# Substitutions in a minibinder against a bacterial response regulator

The target was a bacterial response regulator, possibly a single domain of it.

Target sequence: MKKLVLVVEDYEDTRTFLKFMIEKFGYSVIEASGPYEAIDKAAEFLPDLILMDIGMPLLDGLSVTQLIKDKNTLRPTPVIAVTAFSDIKAEALKAGCSDVLYKPVNPDRLKEVLDQYLGVATAEN

Starting binder sequence: DEEEDDEDDDEETRRRKRLARRIMRRLEKEYRESLKKIDPDDEEKIRELVSIYRKQLRFVFEIYLN

The two are predicted to dock like this:
């Protein structure tokens, strides 16, 4: 019953590092290396959260986020933008992102954001 | 230029260590590029960058050692 995170990042080494950290935090991971694979896998696997690198070539990650959010089944799915630029947050939120992580990715901040949006089971009824 | 393999390591361990070294080199490159973008007088941002890099390396060493 692990929550599923879709990691969208075109650099294999960075994507693999993110996967390792997210798995160590107790989440399952599926990967996409580009925008079209991200859309296809999001629709097919219905992940609980999408970690989206917004600097990908061809189609930027904010445009991909809008396309994903246009799907009713994915509209509630939190999308967390990953960016090197501090002045993009308003644009990311307008595109439908729930939050922004700044590069270089701080592992503590990554864990905090994932736990926040996936409702980590520190609370039990 | 080739990194040393431990003769006792099995194939999965050797793959893991090579992966960790690749990731480490990528993180170092990203650290250097990030450092270039920070005002050299902004000591707080530099300290923050170094702290993040150290934390990332801790995860990479866990891959390498385990």
């Amino acid at each position: 019953m692990k929550k599923l995170v879709l990691v969208v990042e075109d650099y294999e080494d960075t994507r693999t590092f993110l996967k390792f950290m997210i798995e160590k935090f107790g989440y399952s991971v599926i990967e996409a290396s580009g925008p079209y694979e991200a859309i296809d896998k999001a629709a097919e696997f219905l992940p609980d959260l999408i970690l989206m690198d917004i600097g990908m070539p061809l189609l930027d990650g904010l445009s991909v986020t809008q396309l994903i959010k246009d799907k009713n089944t994915l509209r509630p799915t939190p999308v967390i933008a990953v960016t090197a630029f501090s002045d993009i947050k308003a644009e990311a939120l307008k595109a439908g992102c729930s939050d922004v992580l700044y590069k270089p990715v701080n592992p503590d901040r990554l864990k905090e954001v994932l736990d926040q949006y996936l409702g980590v089971a520190t609370a039990e009824n | 230029d080739e990194e040393e393999d431990d003769e006792d390591d099995d194939e999965e361990t050797r793959r893991r260590k090579r992966l960790a070294r690749r990731i480490m080199r990528r993180l170092e490159k990203e650290y250097r590029e990030s450092l270039k973008k920070i005002d050299p007088d902004d000591e707080e941002k530099i300290r923050e960058l170094v702290s993040i890099y150290r934390k990332q390396l801790r995860f990479v060493f866990e891959i390498y050692l385990n």

All structures, and all judgments of whether a change helped, harmed or preserved binding, were computed rather than measured.

## Arg22Lys/Ile52Leu

In the starting binder, the first incumbent, Arg22 formed salt bridges with target Glu12 and Asp13, while Ile52 lay against target Pro104 and Asn106. Arg22Lys/Ile52Leu was predicted to weaken binding greatly. The variant could not be placed reliably on the target. Lysine's shorter reach or leucine's different branching may have been responsible.

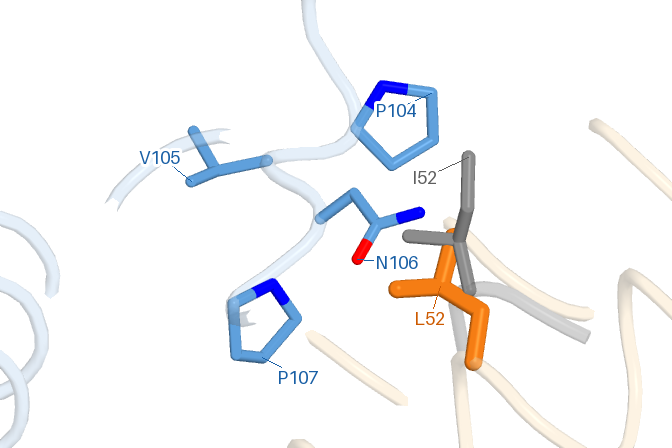
Ile52Leu beside target Pro104 and Asn106, with the old side chain gray, the new one orange and target residues blue. Dashes in these pictures mark polar contacts in a single prediction; the description keeps to bonds found in a majority of the models.

## Leu19Val/Lys55Arg/Gln56Lys/Phe59Leu

Binder Leu19 touched target Thr16, Lys55 paired with target Asp108, and Gln56 hydrogen-bonded to the target's Val105 backbone. Phe59 occupied a largely hydrophobic target patch including Phe17, Met21 and Phe25. This variant was predicted to bind far less tightly than the incumbent. No dependable binding mode emerged, perhaps because the backbone bond and the hydrophobic packing were disturbed together.

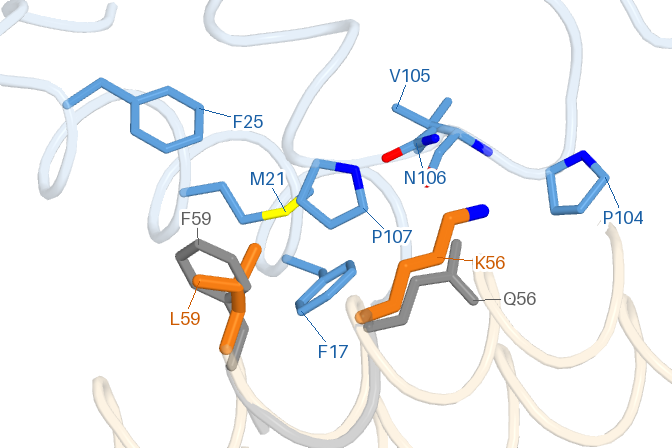
Phe59Leu and Gln56Lys laid onto the earlier pose, near target Phe17, Met21 and Val105.

## Ile63Ser

Ile63, on the binder's second helix, rested on target Phe20. Set against the incumbent, Ile63Ser was computed to be a weaker binder. Serine only grazed target Lys24, and binder Tyr64 met Phe20 instead. Binder Phe59 lost target Phe17, and binder Glu62 lost its salt bridge to Lys24. A small polar side chain probably covered this nonpolar surface poorly.

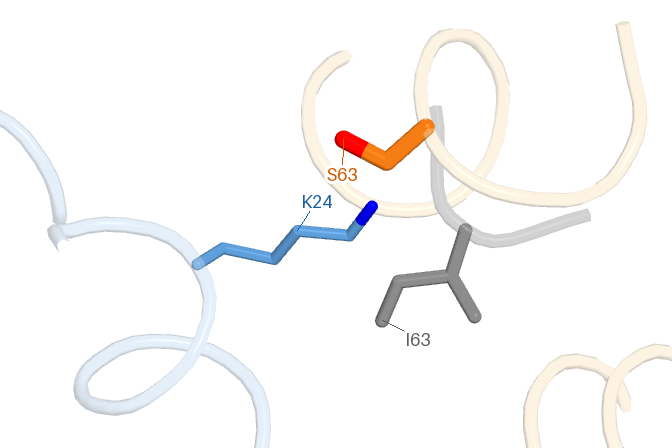
Ile63Ser near target Lys24, with the old binder laid onto the new pose.

## Leu19Phe/Ser34Ile

On the binder's first helix, Leu19 contacted target Thr16 and Ser34 brushed target Pro104. Leu19Phe/Ser34Ile proved neutral for predicted binding and was not kept. Phe19 additionally reached target Asp13, and Ile34 settled against Pro104. However, binder Arg22 lost its salt bridge to target Glu12, so gains and losses may have cancelled.

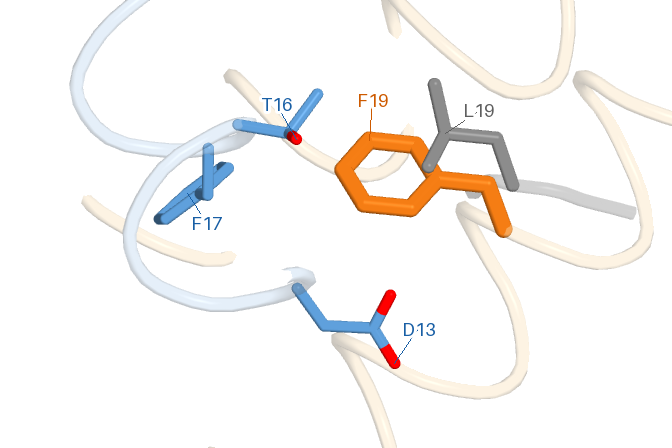
Leu19Phe beside target Asp13, Thr16 and Phe17.

## Tyr64Phe

Tyr64, near the end of the binder's second helix, had no consistent target contact. With Tyr64Phe, predicted binding improved, and this variant became the incumbent. Phe64 lay against target Phe20 and binder Ile63 gained target Met21, although the salt bridge from binder Glu62 to target Lys24 disappeared. Removing the hydroxyl probably made the ring easier to bury against an aromatic partner.

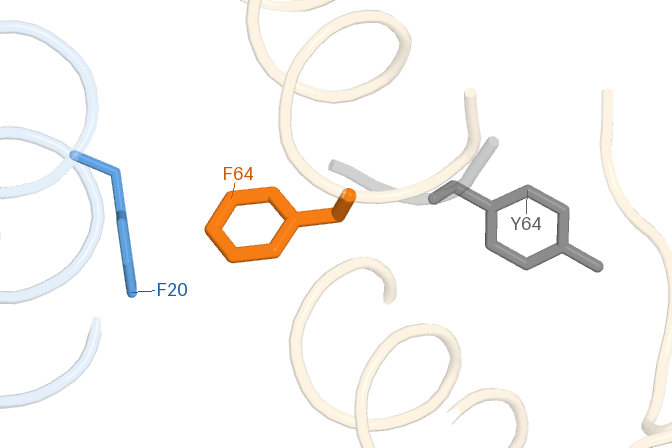
Tyr64Phe beside target Phe20.

## Leu19Ile/Ile23Val

Binder Leu19 met target Thr16, and Ile23, a helical turn away, met target Asp13 and Phe17. Leu19Ile/Ile23Val yielded a binder expected to grip less firmly than the incumbent. Val23 kept the same partners, but Ile19 only skimmed Asp13 and Thr16, and binder Arg22 lost its salt bridge to target Glu12. Together the substitutions may have loosened the first helix.

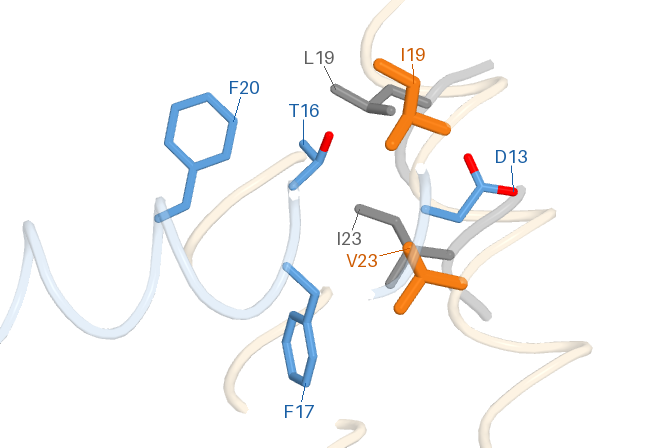
Ile23Val and Leu19Ile near target Asp13, Thr16 and Phe17.

## Leu19Tyr/Lys55Thr/Glu62Met/Ile63Ala

Binder Leu19 touched target Thr16, Lys55 paired with target Asp108, Glu62 grazed target Lys24, and Ile63 covered target Phe20 and Met21. The combination was predicted to weaken binding severely, and its placement was uncertain. Threonine cannot form a salt bridge and alanine buries little surface, so both were plausible contributors.

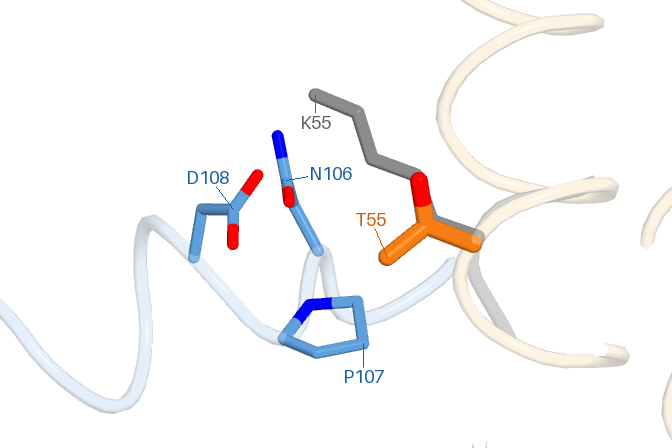
Lys55Thr near target Pro107 and Asp108.

## Lys37Ser/Lys55Arg/Gln56Lys/Glu62Ser

Binder Lys37 and Glu62 lightly touched target Ala84 and Lys24, respectively, whereas Lys55 and Gln56 held target Asp108 and the Val105 backbone. This variant was modelled as binding much less tightly than the incumbent. No trustworthy complex was obtained. Lys55Arg/Gln56Lys had also featured in an earlier large loss, which cast suspicion on the pair without isolating either member.

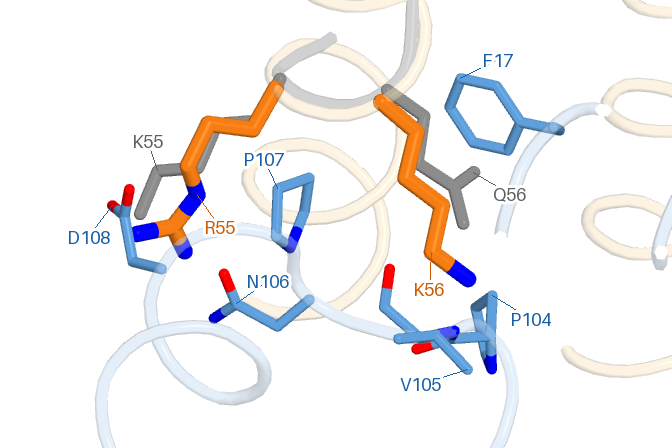
Gln56Lys and Lys55Arg laid onto the earlier pose, near target Val105, Pro107 and Asp108.

## Arg26Lys/Leu49Ala

Binder Arg26 lay against target Tyr11 and Asp13, and Leu49 against target Pro104. The variant was a predicted equivalent of the incumbent and was not retained. Lys26 kept only Tyr11, Ala49 made no lasting contact, and binder Arg22 lost its salt bridge to target Glu12. These losses did not explain the unchanged outcome.

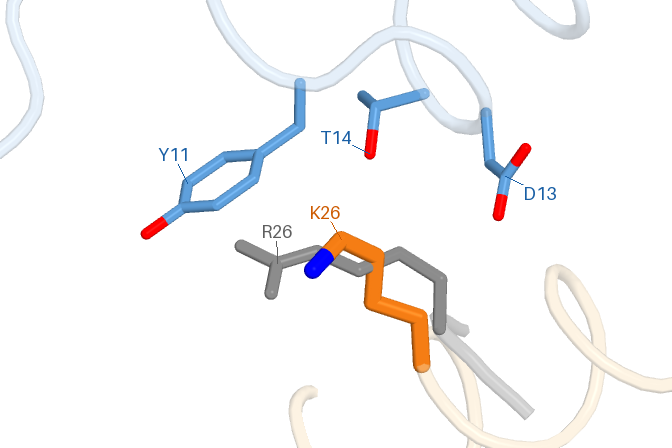
Arg26Lys near target Tyr11, Asp13 and Thr14.

## Gln56Ile

Binder Gln56 touched target Phe17 and Pro107 while hydrogen-bonding to the target's Val105 backbone. Introduced alone, Gln56Ile was a major setback for predicted binding. Isoleucine preserved the packing but not the hydrogen bond. Binder Ile63 and Phe64 gained Phe17, whereas binder Leu27 lost it. The backbone bond probably served as an anchor that added nonpolar contact could not replace.

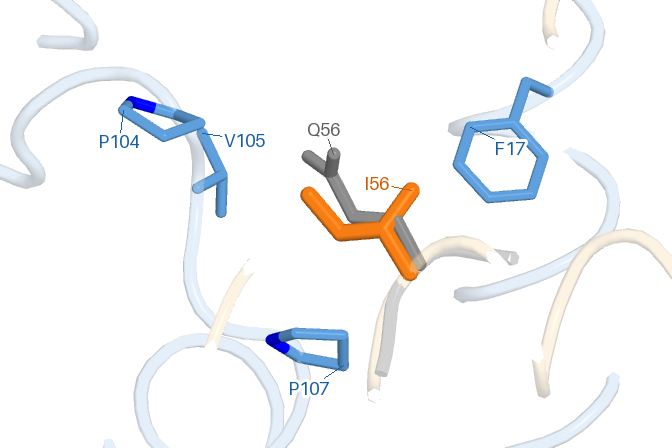
Gln56Ile among target Phe17, Val105 and Pro107.

## Glu30Gly

In the incumbent, Glu30 on the first helix hydrogen-bonded to target Thr14. With Glu30Gly, computed binding weakened. Glycine made no persistent contact with the target. The missing hydrogen bond was a likely cause, although glycine's tendency to destabilize helices may also have mattered.

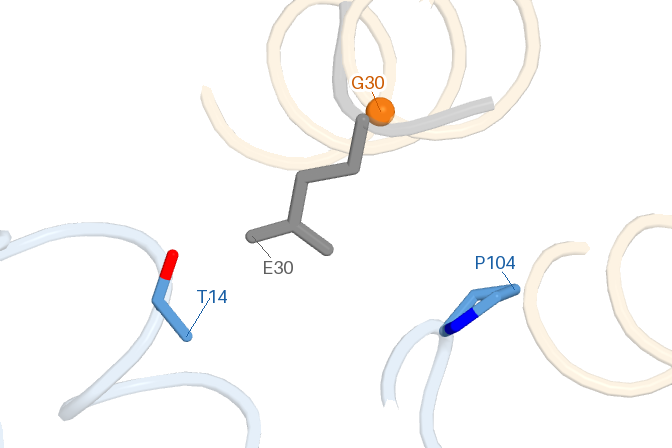
Glu30Gly near target Thr14 and Pro104.

## Ile63Leu

Binder Ile63 covered target Phe20 and Met21. Ile63Leu yielded a binder predicted to grip about as firmly, so the incumbent stayed. Leucine kept both partners and added target Phe17 and Lys24. Taken with the serine result, this suggested that hydrophobic bulk mattered here more than exact shape.

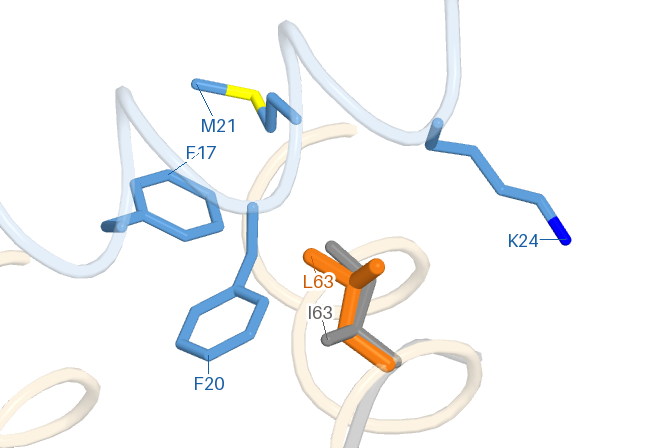
Ile63Leu among target Phe17, Phe20, Met21 and Lys24.

## Gln56Tyr/Phe59Asn

Binder Gln56 supplied the hydrogen bond to target Val105, and Phe59 sat among target Phe17, Met21, Lys24, Phe25 and Pro107. Gln56Tyr/Phe59Asn was predicted to weaken binding sharply. Its position on the target was unresolved. Tyrosine probably could not reproduce glutamine's bonding geometry, while asparagine put a polar amide into a hydrophobic site.

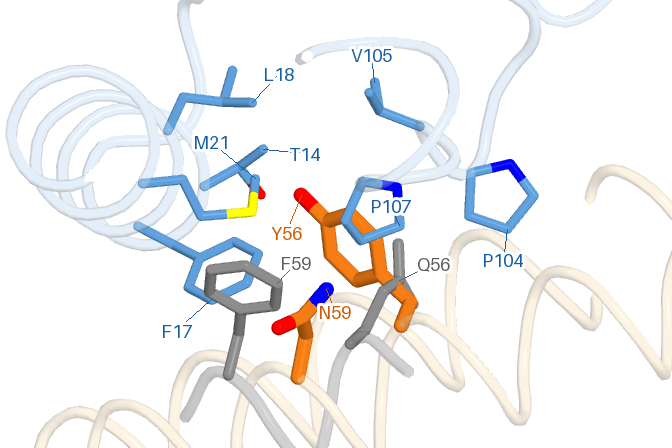
Gln56Tyr and Phe59Asn near target Phe17, Met21 and Val105.

## Ser34Tyr/Leu49Val

Binder Ser34 brushed target Lys103 and Pro104, and Leu49 met Pro104 from the other helix. This variant was predicted to bind more tightly and became the incumbent. Tyr34 lay against both loop residues, and Val49 retained Pro104. Binder Ile23 also gained target Thr16, and binder Ile63 gained target Lys24. Aromatic rings suit proline and lysine's aliphatic stem, which may explain the gain, but neither substitution was tested alone.

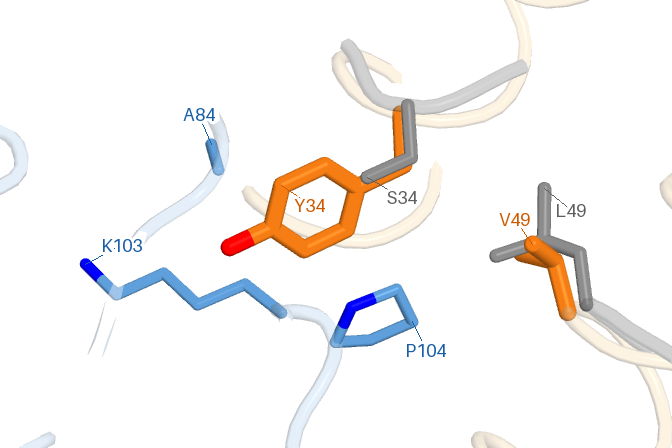
Ser34Tyr and Leu49Val near target Lys103 and Pro104.

## Arg26Lys

Binder Arg26 now hydrogen-bonded to target Thr14 besides touching target Tyr11 and Asp13. Set against the incumbent, Arg26Lys was a weaker binder in the predictions. Lysine retained only Tyr11, and the recently gained contacts of binder Ile23 and Ile63 vanished. The Thr14 bond had been absent when Arg26Lys/Leu49Ala appeared neutral, so arginine's value may have depended on forming it.

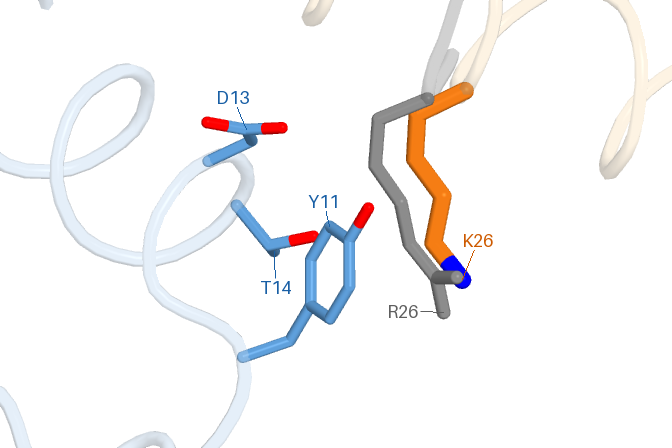
Arg26Lys beside target Tyr11, Asp13 and Thr14.

## Asp5Glu/Leu19Ile/Val50Lys/Phe59Met

Binder Asp5, in a loop, and Val50, on the second helix, had no regular target partners. Leu19 touched target Thr16, and Phe59 filled the hydrophobic patch. Together these substitutions improved predicted binding and were carried forward. Glu5 and Lys50 also lacked steady contacts, and Ile19 only grazed Thr16. Met59 kept target Phe17, Met21, Lys24 and Phe25 but lost Pro107. Flexible methionine may have fitted better, but the contacts did not explain the gain, and no single substitution could be credited.

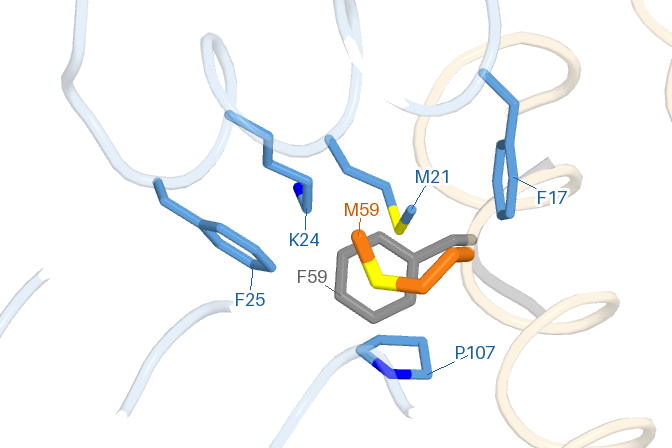
Phe59Met among target Phe17, Met21, Lys24, Phe25 and Pro107.

## The resulting design

The best design carried Asp5Glu/Leu19Ile/Ser34Tyr/Leu49Val/Val50Lys/Phe59Met/Tyr64Phe. It was predicted to bind far better than the starting binder, and its interface was modelled with confidence.

Final binder sequence: DEEEEDEDDDEETRRRKRIARRIMRRLEKEYREYLKKIDPDDEEKIREVKSIYRKQLRMVFEIFLN

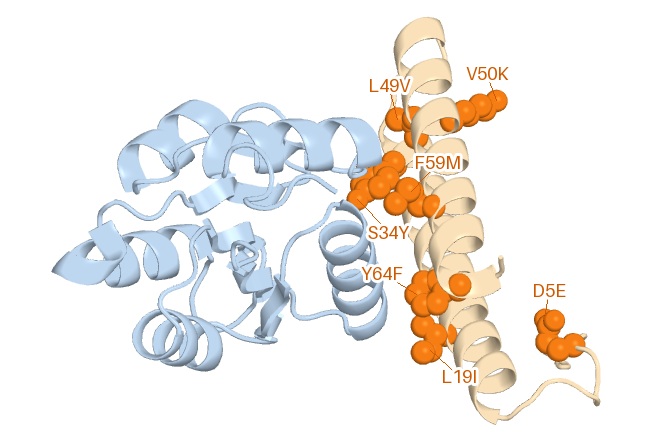
The final complex, with the target pale blue, the binder pale orange and side chains that differ from the start as orange spheres.

## What the predictions favored

The predictions favored hydrophobic coverage of target Phe17, Phe20, Met21 and Phe25. The binder supplied it through Ile23, Leu27, Val60, methionine or phenylalanine at 59, isoleucine or leucine at 63, and phenylalanine rather than tyrosine at 64. Around target Pro104, they favored binder Tyr34 with Val49, alongside the retained Ile52.

Specific polar bonds framed this core. Binder Gln56, bonded to the target's Val105 backbone, appeared especially important, since every variant replacing it fared far worse. Binder Arg26 and Glu30 were favored opposite target Thr14. Binder Arg22 paired with target Glu12 and Asp13, and binder Lys55 with target Asp108, although neither was tested alone.

The changes to avoid, on these predictions, were replacing Gln56, removing the binder's hydrogen bonds to Thr14, and placing small polar residues on the hydrophobic patch. Additional contacts did not in themselves improve predicted binding.